# Editing a minibinder against endoribonuclease YbeY

The target was endoribonuclease YbeY from unclassified Chlamydiota.

Target sequence: MHIHIFNEQSDLPIHSSQVKHLILFVLETFKKKYDEMSVYFVSEEKICAMHQTFFDDPTSTDCISFPMDNENDLGYTILGEIFVCPKAAIDYANAQKKDVFEELSHYVVHGMLHLLGFRDDQEKLKKEMFKKQQSIINKLKTKKLLLAKSQ

Starting binder sequence: GEPRYILRVKDGNGNLQREFTIDAEVAAAVKEVMETRSEDALKNLKEVLKENKELSPEDKARIYLAMKRYARYNAMGEISEGEISIYLN

Modelled complex:
């Protein structure tokens, strides 16, 4: 599987190997295989511009996900794209006195769940997705696969 | 077909990122996405790619992704005889 990592920001150091290992663990948990996906770590300015453009909402957001079509009929499977804002993780973690890299891990997992078909547009679905996200984060923590400041 | 078309994917500075040799049917479907930016044009492109016997599965998926991005980002493009260029950041 090709996991493309694009670091387009300097607010937080990003280690591509950690991101790849985290993503592979999530896919293993769901027993899913794809040929490719991409993750973009972007500035707050860029994610706000994207949020306005695609959702008509100028407020900041922590991640945006673009899944491919549900049909795997071209013979090469692209899972989709995730755009993650490390500045949003910094602001939230500082305000809540939490670890920034653990918060960033939540954003990547959340984006992955959206690409895998989870939804949060209804209260029941939102609670189920949050519970699944927390379960995955706990497993990543036990395996020492959360994102971290150091490689 | 015999006629070959070149689809070039460039970044915002005009630097070549990817290049595809495509037939007339794929080229026509790409041009329809460029003209309309519609979901119907993207669906048609996907069907034309599915039926194409010359492109690799990877190239089919990359052409489809490039054109989804073109429509999504309202990107710029250029069409000339035998050549199509799109500009994606």
């Amino acid at each position: 599987m090709h996991i493309h990592i694009f670091n387009e920001q300097s607010d937080l150091p990003i280690h591509s190997s950690q991101v790849k290992h985290l993503i592979l663990f999530v896919l293993e948990t769901f027993k899913k295989k794809y040929d490719e996906m991409s993750v973009y770590f972007v500035s707050e300015e860029k994610i706000c511009a994207m949020h306005q453009t695609f959702f008509d909402d100028p407020t900041s957001t922590d991640c945006i996900s673009f899944p491919m079509d549900n049909e795997n009929d071209l013979g090469y499977t692209i899972l989709g794209e995730i755009f993650v804002c490390p500045k949003a993780a910094i602001d939230y973690a500082n305000a809540q006195k939490k670890d920034v890299f653990e918060e960033l891990s939540h954003y990547v997992v959340h984006g992955m769940l959206h690409l895998l078909g989870f939804r949060d547009d209804q209260e029941k679905l939102k609670k189920e997705m949050f519970k699944k996200q927390q379960s995955i984060i706990n497993k990543l923590k036990t395996k020492k696969l959360l994102l971290a400041k150091s490689q | 077909g015999e006629p070959r078309y070149i689809l070039r994917v460039k970044d915002g500075n005009g630097n070549l990122q990817r290049e595809f040799t495509i037939d007339a049917e794929v080229a026509a479907a790409v041009k329809e996405v460029m003209e309309t930016r519609s979901e119907d044009a993207l669906k048609n492109l996907k069907e034309v790619l599915k039926e194409n016997k010359e492109l690799s599965p990877e190239d089919k998926a990359r052409i489809y992704l490039a054109m989804k991005r073109y429509a999504r980002y309202n990107a710029m493009g250029e069409i000339s005889e035998g050549e199509i260029s799109i500009y994606l950041n």

All structures and outcomes here were computational predictions, with no experiment to confirm them.

## Variant 1

Three edits fell in binder helix 3: alanine 61 to leucine, leucine 65 to phenylalanine and tyrosine 73 to alanine. On the target, Ala61 had touched Tyr76 and Ile78, Leu65 had touched Met68 and Ile78, and Tyr73 had rested on Phe54.

With these edits included, the binder was predicted to fall far short of its parent, the starting design, which was kept. No reliable pose emerged. Crowding at position 61 or the loss of an aromatic contact could have been responsible.

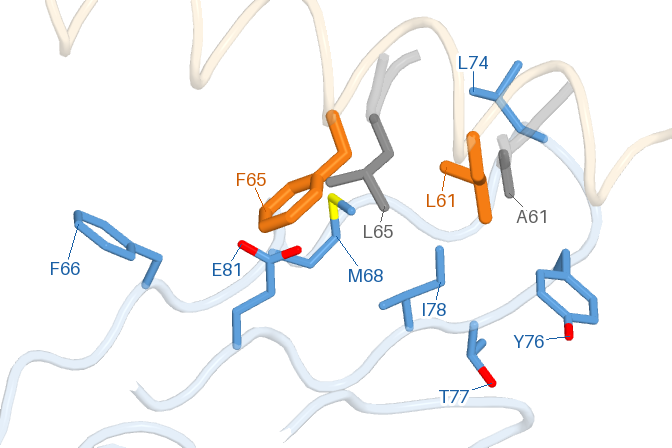
Alanine 61 to leucine and leucine 65 to phenylalanine, with old side chains gray, new ones orange, and target residues including Met68, Tyr76 and Ile78 blue. Only one of the repeated predictions is pictured each time, with dashes for its possible hydrogen bonds; a bond that most other predictions lack is treated as absent in the text.

## Variant 2

This variant changed leucine 49 to phenylalanine in helix 2, and lysine 60 to histidine and alanine 61 to isoleucine in helix 3. Lys60 had leaned on target Leu74, which Leu49 only grazed, while Ala61 faced target Tyr76 and Ile78.

Predicted recognition deteriorated sharply, so the parent stayed. Again the binder could not be placed with confidence. Both variants had enlarged Ala61, suggesting limited room there.

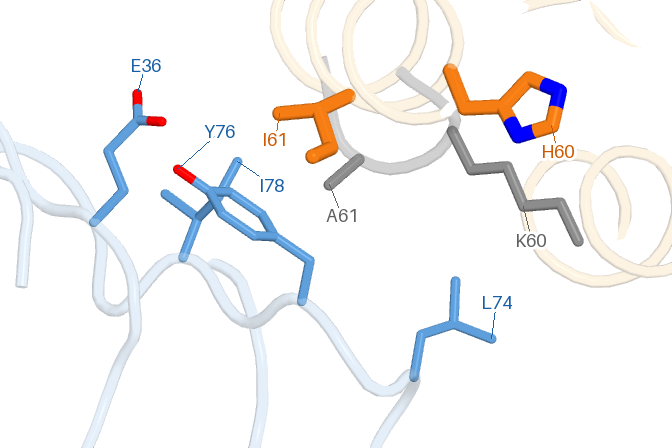
Alanine 61 to isoleucine and lysine 60 to histidine, near target Leu74, Tyr76 and Ile78.

## Variant 3

The edits were lysine 50 to serine in helix 2 and glutamate 58 to arginine in helix 3. Lys50 had formed a salt bridge with target Asp73, and Glu58 had lain against target Tyr76.

The modelled interaction was essentially unaffected, and the parent was retained. Ser50 lost the bridge, while Arg58 kept the tyrosine contact. Either the bridge was dispensable or the two edits offset each other.

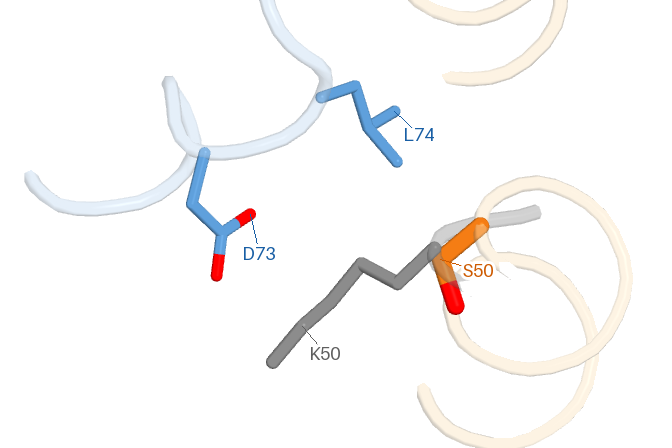
Lysine 50 to serine, beside target Asp73 and Leu74.

## Variant 4

Helix 3 received lysine 60 to glutamate and arginine 72 to lysine. Lys60 had contacted target Leu74, while Arg72 had touched target Phe54 and Phe66 and paired with Glu81.

The target was predicted to be held more weakly, and both edits were dropped. Glu60 only skimmed Leu74, and Lys72 found no stable partner despite keeping the charge. Either loss could explain the decline.

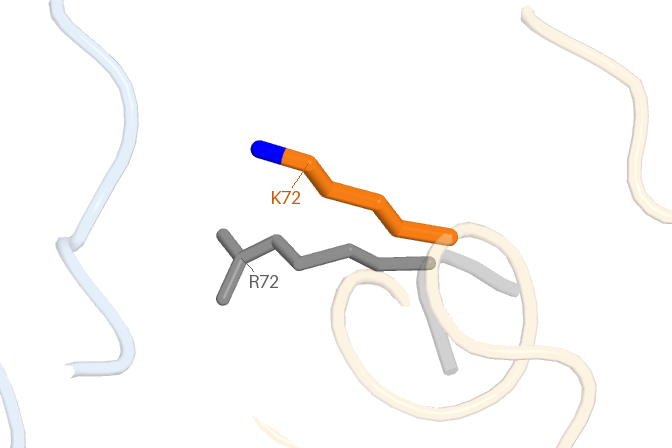
Arginine 72 to lysine, with the old binder overlaid on the new pose and no target residue close enough to draw.

## Variant 5

Three lysines went in: glutamate 58 to lysine and arginine 69 to lysine in helix 3, and asparagine 89 to lysine at the C-terminus. Glu58 had touched target Tyr76, Arg69 had bridged to target Glu81, and Asn89 had lacked a steady contact.

The variant showed better predicted binding and became the parent. Lys58 stayed on Tyr76, Lys69 kept the bridge and added target Phe66, and Lys89 reached target Tyr40 and Phe83. Extra packing and more positive charge near an acidic surface plausibly helped, though no single edit could be credited.

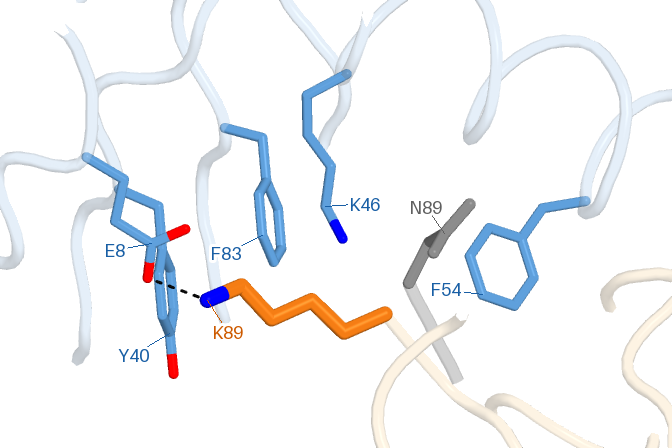
Asparagine 89 to lysine near target Tyr40 and Phe83, with the old binder overlaid on the new pose.

## Variant 6

Next came lysine 50 to glutamate, lysine 58 to glutamate and, in the tail, leucine 88 to methionine. Lys50 had paired with target Asp73 and touched Leu74, Lys58 had rested on target Tyr76, and Leu88 had brushed target Phe54.

With these included, the binder was predicted to underperform the parent, which stayed. Glu50 sat near target Asp73 and Glu58 near target Glu36, making charge repulsion a likely cause. Met88 made no lasting contact.

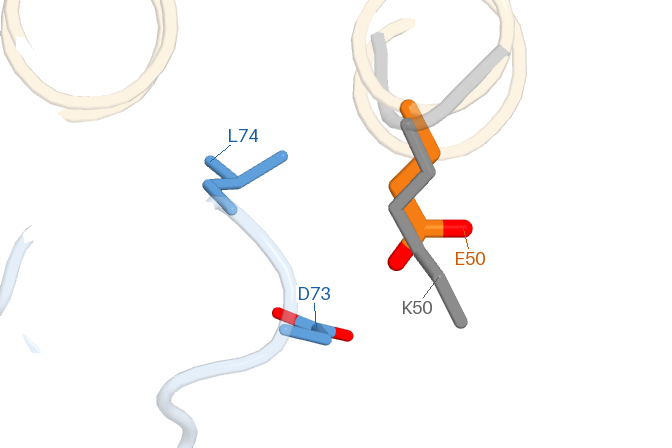
Lysine 50 to glutamate, beside target Asp73 and Leu74.

## Variant 7

The only edit was leucine 88 to aspartate, replacing the tail residue that had just grazed target Phe54.

Predicted recognition improved, and Asp88 was carried forward. The contacts did not explain this: the aspartate's only notable neighbour was target Glu81, which has the same charge.

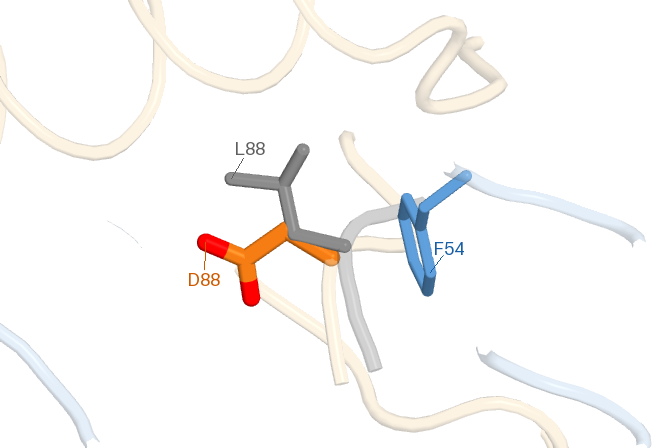
Leucine 88 to aspartate, with target Phe54.

## Variant 8

This variant combined arginine 62 to methionine in helix 3 with asparagine 74 to leucine in the following loop. Arg62 had formed a salt bridge with target Glu36, and Asn74 had lightly touched target Thr53 and Phe54.

The modelled interaction suffered badly, and the edits were discarded. Met62 settled on target Tyr76 and Ile78, Leu74 skimmed Thr53, and the pose shifted. The lost bridge may have helped position the helix, although that edit was never tested alone.

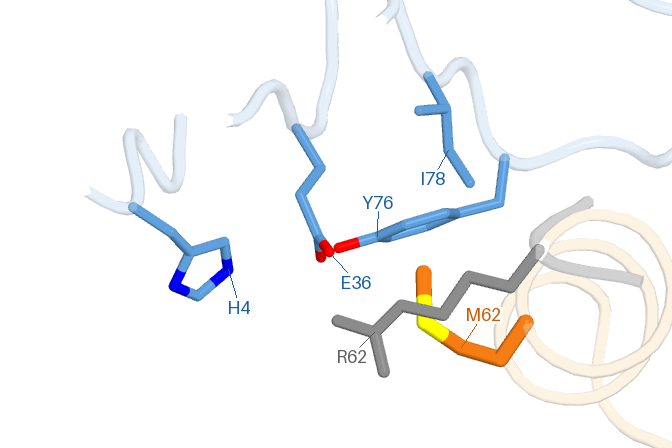
Arginine 62 to methionine, among target His4, Glu36, Tyr76 and Ile78.

## Variant 9

The edits were lysine 50 to asparagine, leucine 65 to proline and lysine 68 to glycine. Lys50 had paired with target Asp73, and Leu65 had touched target Met68 and Glu81. Binder Lys68 had hydrogen-bonded to the target's Met68 backbone and bridged to its Glu71.

The target was predicted to be held far more weakly, so the parent remained. There was no dependable pose. Proline and glycine both destabilize helices, so helix 3 itself may have been disrupted.

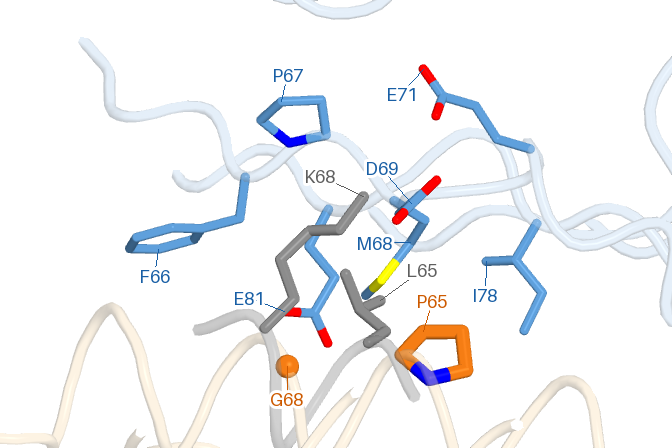
Leucine 65 to proline and lysine 68 to glycine, near target Met68, Glu71 and Glu81.

## Variant 10

A single edit, lysine 69 to histidine, replaced the helix 3 residue that had lain against target Phe66 and paired with Glu81.

The variant showed much poorer predicted binding and was dropped. His69 scarcely reached either partner, and binder Ala75 and Lys89 lost their packing against target Phe54 and Tyr40, respectively. Histidine is short and mostly neutral, so it probably could not supply the bridge that both arginine and lysine had made.

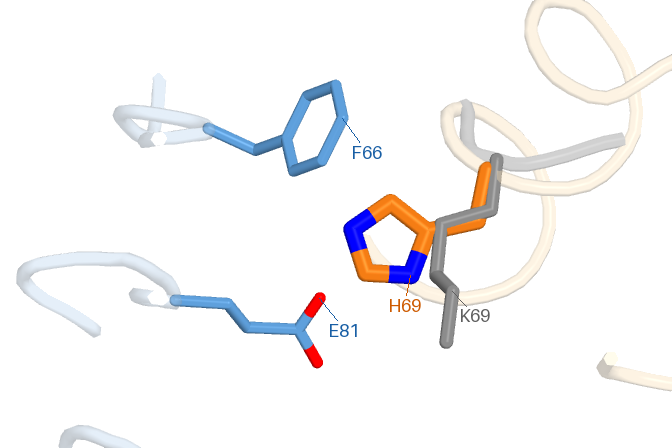
Lysine 69 to histidine near target Phe66 and Glu81, with the old binder overlaid on the new pose.

## Variant 11

Here lysine 46 to methionine in helix 2 accompanied asparagine 74 to glutamine. Binder Lys46 had bridged to target Glu71 and Asp73 and touched Leu74, while Asn74 had brushed target Thr53 and Phe54.

With both included, the binder was predicted to track the parent closely, and neither was kept. Met46 retained only the Leu74 contact, and Gln74 grazed Thr53. The lost bridges may have been worth little, as is common for solvent-exposed charge pairs.

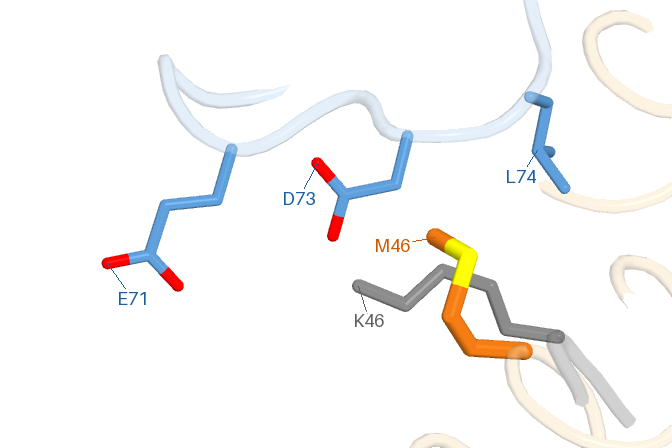
Lysine 46 to methionine, beside target Glu71, Asp73 and Leu74.

## Variant 12

The edits were arginine 18 to lysine in strand 2, leucine 49 to isoleucine and lysine 58 to phenylalanine. Arg18 and Leu49 had made glancing contact with target Glu36 and Leu74, respectively, and Lys58 had rested on target Tyr76.

Predicted recognition deteriorated greatly, leaving the parent in place. Lys18 had no steady partner, but Ile49 packed against Leu74 and Phe58 against Tyr76. These contacts gave no clear reason for so large a drop.

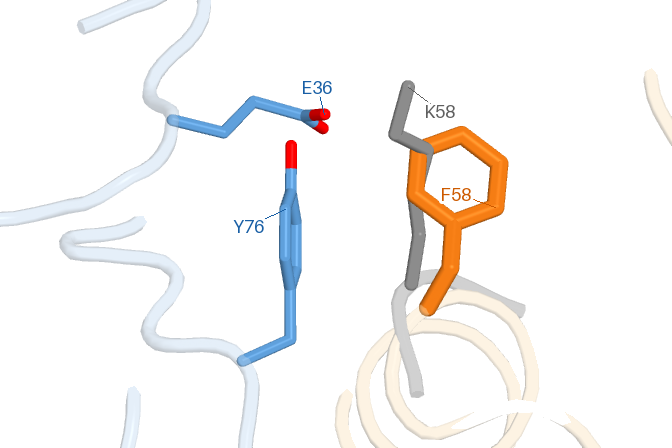
Lysine 58 to phenylalanine, near target Glu36 and Tyr76.

## Variant 13

This set comprised lysine 60 to glutamine, alanine 75 to serine in the loop, and lysine 89 to glutamate. Lys60 had touched target Leu74, and Ala75 target Phe54. Lys89 had lain against target Tyr40 and Phe83 and paired with Glu81.

The modelled interaction suffered heavily, and the set was rejected. Gln60 and Ser75 kept only marginal contact, while Glu89 left its partners and skimmed target Ala49, Met50 and Phe54. Reversing a charge near Glu81 probably compounded the lost packing.

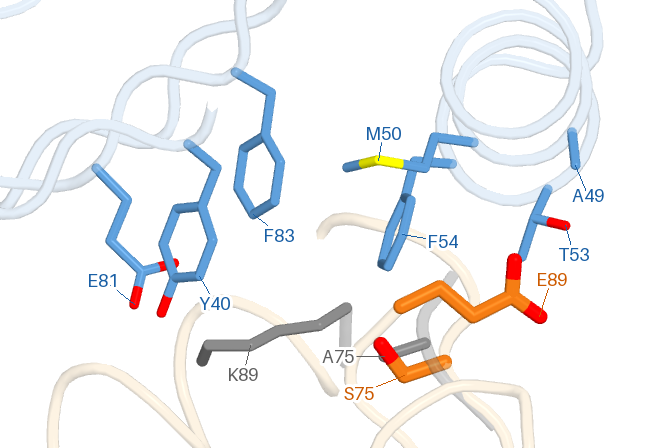
Lysine 89 to glutamate and alanine 75 to serine, with target Tyr40, Phe54, Glu81 and Phe83.

## Variant 14

The edits were lysine 58 to methionine, alanine 61 to methionine and aspartate 88 to leucine. Lys58 and Ala61 had shared target Tyr76, Ala61 had also touched target Ile78, and Asp88 had sat near target Glu81.

The target was predicted to be held much more weakly, so the parent stood. Met58 and Met61 kept the old contacts, and Met61 added target Leu74. Leu88 had no stable contact, and Lys89 lost target Tyr40. Undoing the Asp88 gain likely contributed, perhaps alongside bulk at 61 and lost charge at 58.

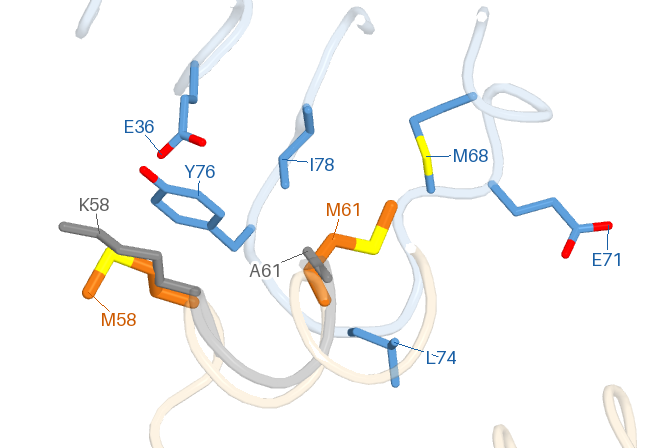
Alanine 61 to methionine and lysine 58 to methionine, near target Leu74, Tyr76 and Ile78.

## Variant 15

Helix 3 received leucine 65 to tyrosine and lysine 68 to asparagine. Leu65 had touched target Met68 and Glu81, while binder Lys68 had engaged the target's Met68 backbone and Glu71.

The variant showed better predicted binding and became the parent. Tyr65 packed against target Met68, Ile78, Gly80 and Glu81, hydrogen-bonding to the backbones of Phe66 and Glu81 and to the Glu81 side chain. Asn68 made only light contacts, and binder Arg18 gained a bridge to target Glu36. Tyrosine's combination of ring and hydroxyl was the likeliest benefit, though the edits were not separated.

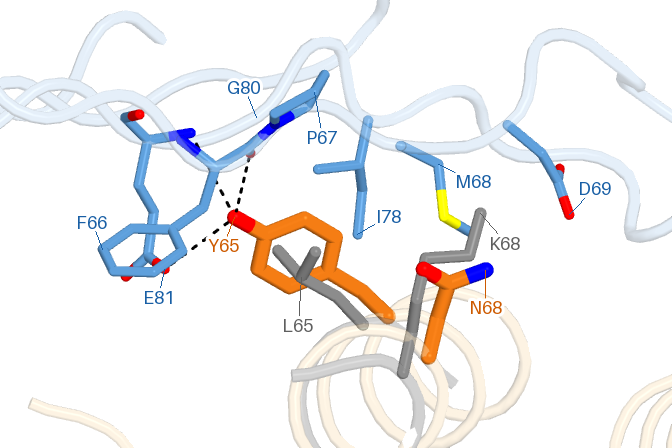
Leucine 65 to tyrosine and lysine 68 to asparagine, with target Phe66, Met68, Ile78, Gly80 and Glu81.

## Variant 16

This variant paired tyrosine 65 to methionine with alanine 75 to tyrosine. Tyr65 had supplied packing and hydrogen bonds around target Glu81, and Ala75 had touched target Phe54.

With these included, the binder was predicted to fall far below the parent, and both were dropped. Met65 touched target Met68 and Ile78 without the hydrogen bonds, the Arg18 bridge disappeared, and Tyr75 stayed on Phe54. This supported a role for the Tyr65 hydroxyl, although bulk at 75 may also have hurt.

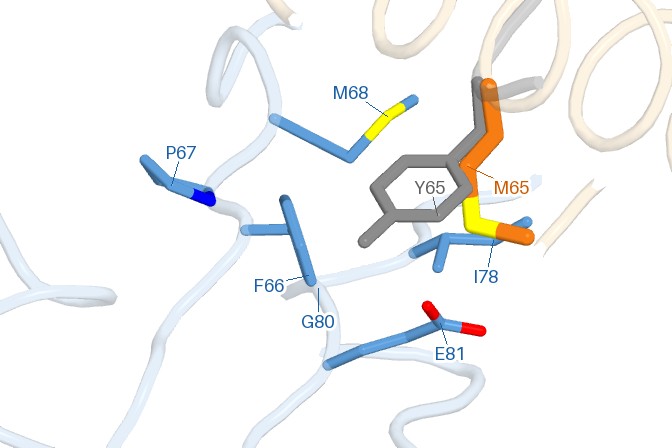
Tyrosine 65 to methionine, with target Phe66, Met68, Ile78 and Glu81.

## What the predictions favored

The best design was variant 15, predicted to bind far better than the start. It carried Lys58, Lys69 and Lys89 from variant 5, Asp88 from variant 7, and its own Tyr65 and Asn68.

Final binder sequence: GEPRYILRVKDGNGNLQREFTIDAEVAAAVKEVMETRSEDALKNLKEVLKENKELSPKDKARIYYAMNKYARYNAMGEISEGEISIYDK

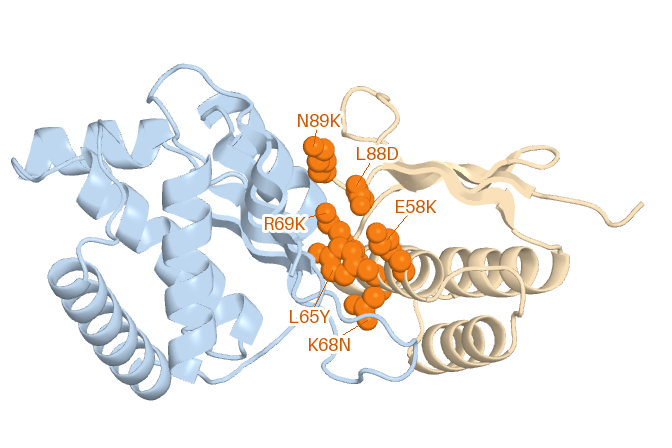
The final complex, with the target pale blue, the binder pale orange and side chains that differ from the start as orange spheres.

Binder helix 3 carried most of the interface. The clearest preference was a long, positive side chain at 69, reaching target Glu81. Combined edits also pointed to tyrosine at 65 for packing and hydrogen bonds, small alanine at 61 against target Tyr76 and Ile78, arginine at 62 for target Glu36, and lysines at 58 and 60 along target Tyr76 and Leu74.

Around that core, the predictions favored keeping Tyr73 and Ala75 on target Phe54, and Lys89 on target Tyr40 and Phe83. Asp88 helped for unexplained reasons, while the salt bridges from binder positions 46, 50 and 68 appeared replaceable.

The predictions argued against histidine at 69 and, less directly, against bulk at 61, helix breakers in helix 3, and glutamate at 50, 58, 60 or 89 facing this acidic surface.